Substitutions in a nanobody against acylphosphatase

The target is acylphosphatase from Seleniivibrio.

Target sequence: MRLRARVSGRVQGVGYRASVHRRISRLNVVGYVRNMPDGSVELDVQGEKAEVEKALKEAWEGSPFSAVESVDTEELTEPSGYGSFVIER

Starting nanobody, numbered sequentially along the chain: EVQLVESGGGLVQPGGSLRLSCAASGFTIVFYEMSWVRQAPGKGLEWIGRIILFDVTDYNPSLKSLVTISRDNSKNTLYLQMNSLRAEDTATYYCARSKALNRPSIYAMRIWGQGTTVTVSS

Predicted starting complex, target first:
Amino acid sequence: MRLRARVSGRVQGVGYRASVHRRISRLNVVGYVRNMPDGSVELDVQGEKAEVEKALKEAWEGSPFSAVESVDTEELTEPSGYGSFVIER
Amino acid sequence: EVQLVESGGGLVQPGGSLRLSCAASGFTIVFYEMSWVRQAPGKGLEWIGRIILFDVTDYNPSLKSLVTISRDNSKNTLYLQMNSLRAEDTATYYCARSKALNRPSIYAMRIWGQGTTVTVSS
């Protein structure tokens, strides 16, 4: 399955993407994490349902200096083109 | 395509128990914050509680001893167990999908069911 998440709060400039990438890369999922121009972070995660659940938990935990205020999710039906989980710019 | 349908309401005697169901279609409930809200006749909306990832629940402090929220992810269904019901618990009960916030807010609830009515009367 594939889940796209928009993470809002103090999530840019605080090590969020690096922390989330490190933890999610240990899961059997593919996709990306990237900063968005409005100050939010977008994740796109594809894998088994249980692995995607774990990835969403990591997105909520963030980094030591981040403060997640909301996570807005959308399920996508088309497969992603990713072979691993990466930081996108 | 996205739909929430509540069921299990009806007439119950004071002191009784009731379990409400909320069947979801068009989305997978485990990935969203799901809430129960009620509206007594002539009153405003009252938040009951929510369930989020890994079955973490959060309840209205005034109701938390009387209610339990759970879900069955294989049936894509949310539940509200209510115990020790009183006449003041007479209301229409709604389930809702909300934007997952670090604090609950009725104003973040974007998808609502039609409701199921519970009447507590002798």

All structures and binding outcomes here are computed predictions, not measurements.

The first candidate carries F54D in the nanobody's CDR2 loop and is predicted to boost binding over the starting design. Phenylalanine rests against K57 on a target helix. Aspartate keeps that contact and adds a salt bridge, so a negative charge appears to suit this lysine better than an aromatic ring does. This candidate becomes the baseline, the design on which further substitutions are made and judged.

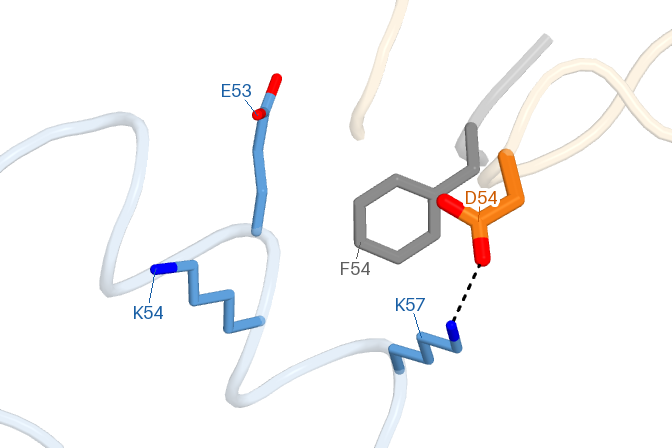
F54D beside target E53, K54 and K57, with the old side chain gray, the new one orange and target residues blue. Here and below, any dashes link polar atoms that lie close in one sampled model; a bond that most other predictions lack is treated as absent in the text.

N102R, in CDR3, boosts predicted binding as well. Asparagine lies against target E69, and their backbones share a hydrogen bond. Arginine preserves this arrangement and also donates a hydrogen bond to the backbone of target V68, a likely benefit of its longer reach. N102R joins F54D in the baseline.

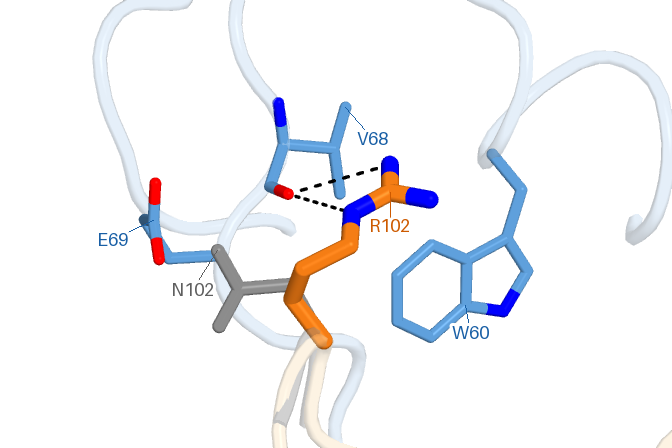
N102R with target W60, V68 and E69.

L53E, in CDR2, is predicted to diminish binding sharply. Leucine sits against L56 and K57 of the target helix, whereas the glutamate variant cannot be placed reliably on the target. Putting a charge against the nonpolar parts of those side chains is probably costly, and L53 stays.

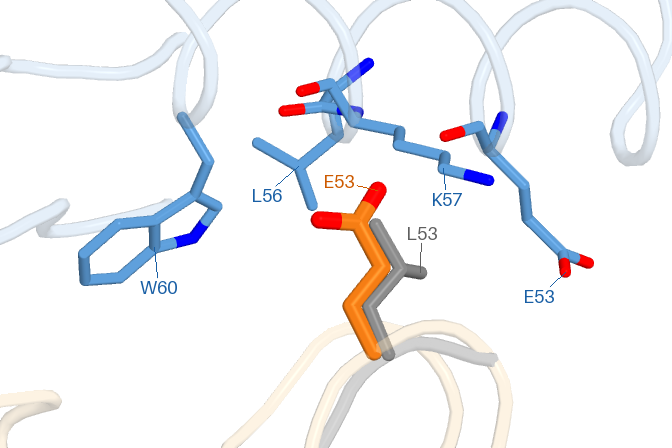
L53E laid onto the baseline pose, with target E53, L56, K57 and W60.

With D54Y in CDR2, predicted binding diminishes. Tyrosine still touches target K57 but cannot form the salt bridge, and a new contact between binder F31 and target K49 does not make up the difference. Like the original phenylalanine, it seems a poorer partner for the lysine than aspartate.

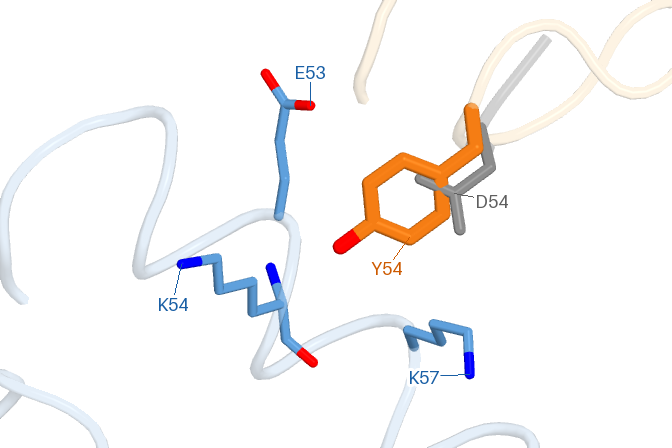
D54Y near target E53, K54 and K57.

The CDR1 substitution F31Y is expected to diminish binding greatly. F31 nestles among target M1, L3, V52, E53 and E75, with a backbone hydrogen bond to T73. Tyrosine adds only a hydroxyl, yet no dependable model of the complex results. This largely nonpolar pocket may lack the room or the hydrogen-bond partner that the hydroxyl needs.

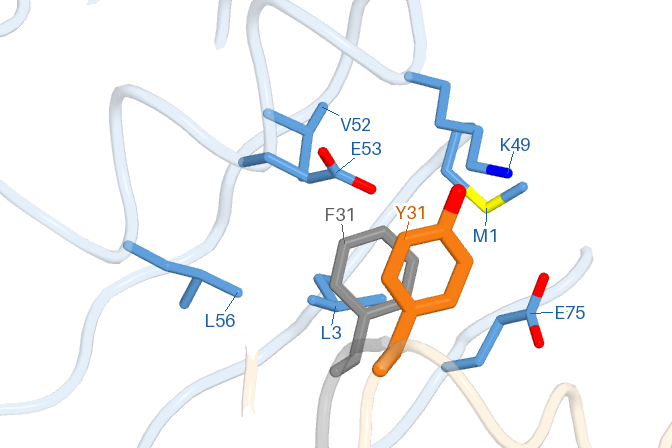
F31Y among target M1, L3, K49, V52, E53, L56 and E75.

T28D, also in CDR1, strongly diminishes modelled binding. Threonine hydrogen-bonds to target E75 through both backbone and side chain. With aspartate, the nanobody's position on the target becomes uncertain, plausibly because the new carboxylate repels E75. The baseline keeps T28.

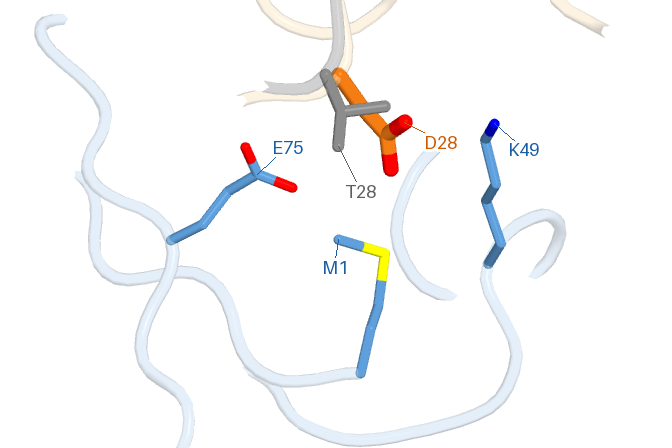
T28D with target M1, K49 and E75.

In CDR3, A100L is predicted to boost binding by a wide margin. Alanine touches target W60 and pairs backbone to backbone with V71. Leucine retains both interactions while extending to pack against target L56 and V71, apparently filling a hydrophobic space between helix and strand.

Other positions respond too. Binder I52 and L53 now meet target W60, and binder R102 hydrogen-bonds to that tryptophan's backbone, although binder L101 loses its packing against target S70. The gain may therefore reflect a closer fit all around W60. A100L is carried into the baseline.

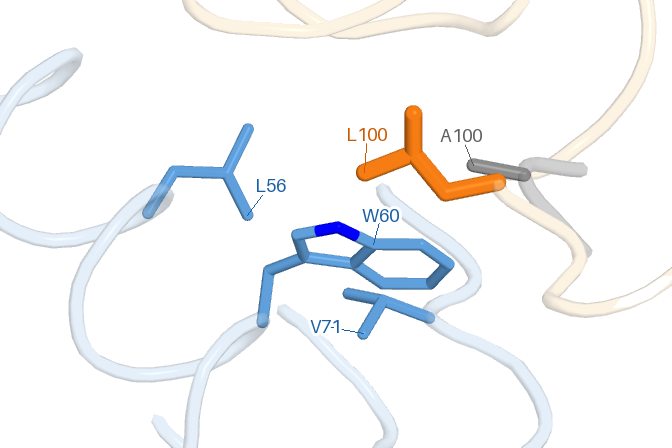
A100L with target L56, W60 and V71.

The candidate with R102D in CDR3 shows diminished binding in the prediction. Aspartate keeps the packing and backbone pairing with target E69 but gives up arginine's hydrogen bonds to the backbones of W60 and V68. Its short side chain cannot donate such bonds, which likely explains the decline, and its charge may be unwelcome beside E69.

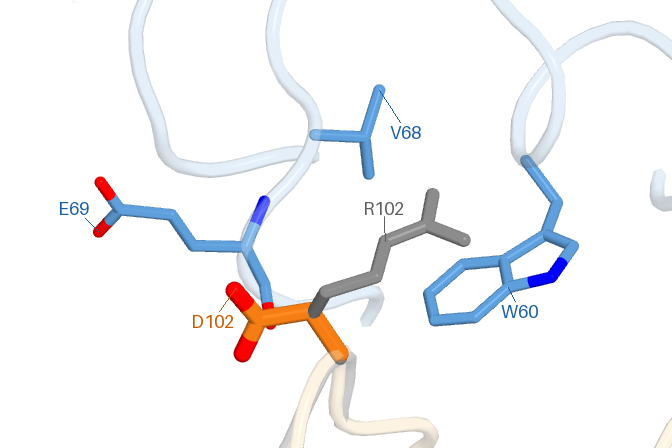
R102D beside target W60, V68 and E69.

Y32F, in CDR1, leaves predicted binding essentially unchanged. Tyrosine only grazes target T73, E74 and E75, and phenylalanine just brushes T73. The hydroxyl seems to contribute little at this edge of the interface. With nothing gained, Y32 remains.

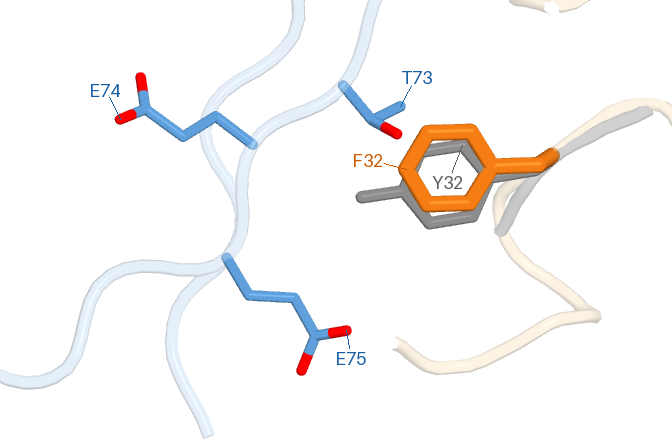
Y32F near target T73, E74 and E75.

At the adjacent position, F31N is predicted to diminish binding severely. In the current baseline the ring contacts target M1, L3, V52, E53, L56 and E75. Asparagine retains only the L56 contact and the backbone hydrogen bond to T73, while binder T28 picks up a contact with target M1. Taken with F31Y, this suggests that the pocket needs a large, entirely nonpolar side chain.

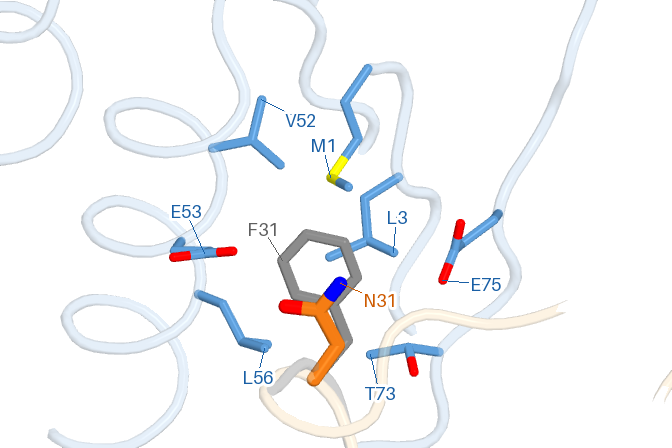
F31N among target M1, L3, V52, E53, L56, T73 and E75.

Computed binding diminishes with V30K in CDR1. Valine leans on target E53. Lysine does the same, forms a salt bridge with it and also touches target K49, so the contacts alone do not explain the loss. Nearness to the positive K49, or the cost of immobilizing a flexible side chain, might outweigh the salt bridge.

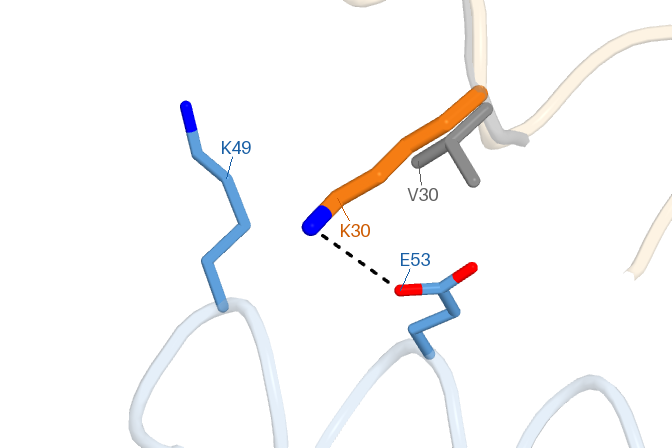
V30K with target K49 and E53.

The CDR2 substitution I52L is predicted to leave binding about the same. Both isomers lie against target W60, which suggests that the contact tolerates either pattern of branching. The baseline retains I52.

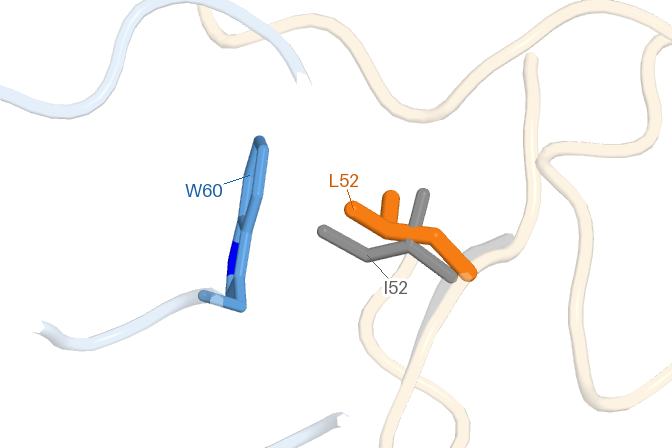
I52L beside target W60.

K99Y, in CDR3, is expected to diminish binding. Lysine and tyrosine both rest on S70 and D72 of a target strand, so no lost contact accounts for the result. One possibility is that lysine's charge is useful near the acidic D72 even without a salt bridge.

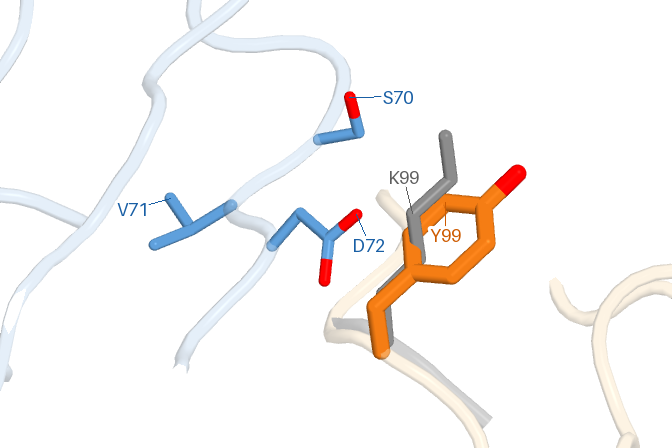
K99Y with target S70, V71 and D72.

D54E, in CDR2, makes little difference to predicted binding. Glutamate stays against target K57, but the salt bridge is absent and its carboxylate approaches the like charge of target E61. Because it nevertheless matches aspartate where the aromatic residues fall short, general attraction to K57 may matter more than one particular bridge geometry. D54 is kept.

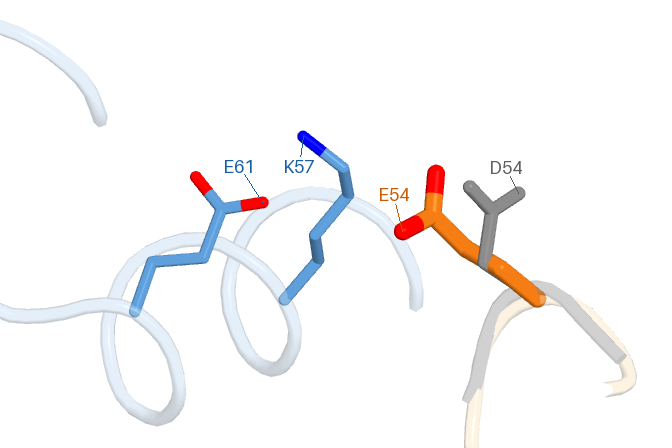
D54E near target K57 and E61.

Modelled binding also holds steady with T28V in CDR1. Valine loses the side-chain hydrogen bond to target E75, keeps the backbone one and packs against K49 and E75. Threonine's hydroxyl thus seems replaceable, supporting the idea that charge is the problem in T28D. The baseline is unchanged.

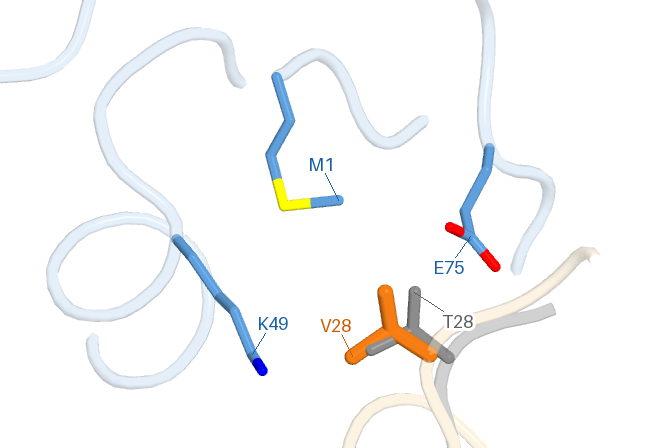
T28V with target M1, K49 and E75.

For L101N in CDR3, the prediction is no appreciable change in binding. Either side chain merely skims target W60, E69 and S70, which probably explains why a polar residue can stand in for a hydrophobic one. L101 stays.

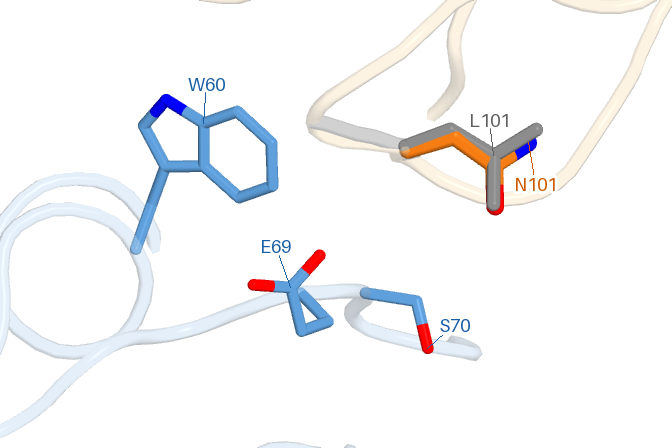
L101N near target W60, E69 and S70.

Next door, L100E is predicted to diminish binding steeply. Glutamate keeps the backbone pairing with target V71, and it touches and hydrogen-bonds to W60, but the packing against L56 and V71 disappears. Binder I52 and L53 also lose contact with W60, and binder R102 loses its bond to that residue's backbone. A new polar bond appears to be a poor exchange for the hydrophobic cluster.

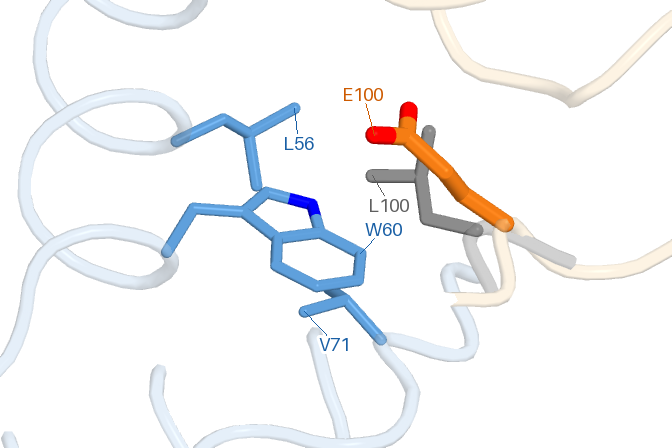
L100E with target L56, W60 and V71.

L53R, in CDR2, greatly diminishes predicted binding. The baseline leucine contacts target L56, K57 and W60, while the arginine variant yields no trustworthy bound arrangement. Repulsion from K57 could contribute, but glutamate also fares badly here, so the simpler inference is that this site disfavors charge of either sign.

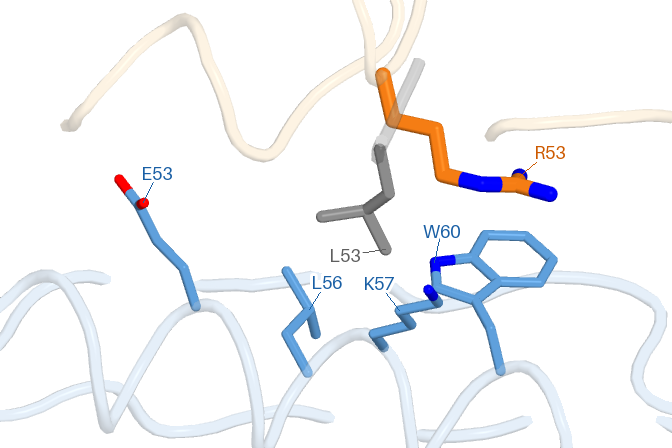
L53R laid onto the baseline pose, with target E53, L56, K57 and W60.

R102V, in CDR3, is predicted to diminish binding. Valine maintains the contact and backbone pairing with target E69 but cannot hydrogen-bond to the backbones of W60 and V68. Asparagine, aspartate and valine all trail arginine, pointing to its length and hydrogen-bond donors as the useful features.

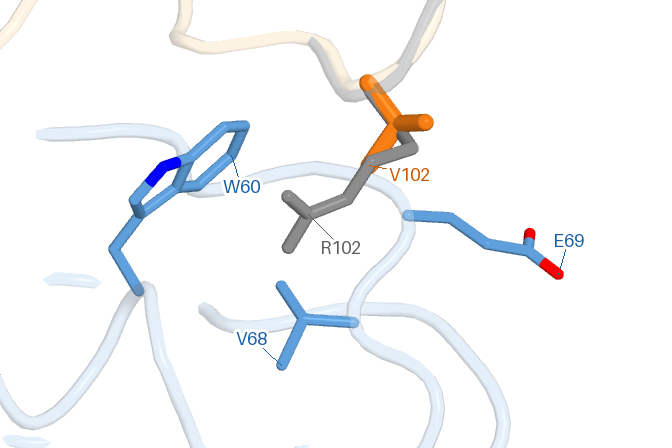
R102V beside target W60, V68 and E69.

The best design overall combines F54D, A100L and N102R. It has a confidently modelled interface and is predicted to bind far better than the starting nanobody.

Final sequence: EVQLVESGGGLVQPGGSLRLSCAASGFTIVFYEMSWVRQAPGKGLEWIGRIILDDVTDYNPSLKSLVTISRDNSKNTLYLQMNSLRAEDTATYYCARSKLLRRPSIYAMRIWGQGTTVTVSS

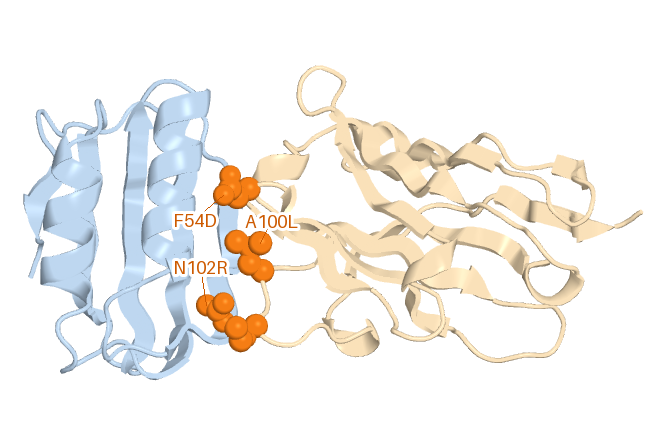
The final complex, with the target pale blue, the binder pale orange and the side chains that differ from the start as orange spheres.

Against this target, the predictions favor hydrophobic anchors with polar interactions around them. Binder position 31 calls for phenylalanine in the pocket that includes target M1, L3, V52 and L56. Leucines at binder positions 53 and 100 cover target L56 and W60, with isoleucine or leucine at 52 alongside. Backbone hydrogen bonds from binder positions 28, 31, 100 and 102 hold the loops along the target strand from E69 to E75.

Around that core, the preferred binder residues are an acid at 54 facing target K57, arginine at 102 to reach the target backbone, lysine over tyrosine at 99, valine over lysine at 30, and threonine or valine at 28. Positions 32 and 101 tolerate the changes tried. The substitutions to avoid most are charge at 53, an acid at 28 or 100, and a polar group at 31, even one as small as an added hydroxyl.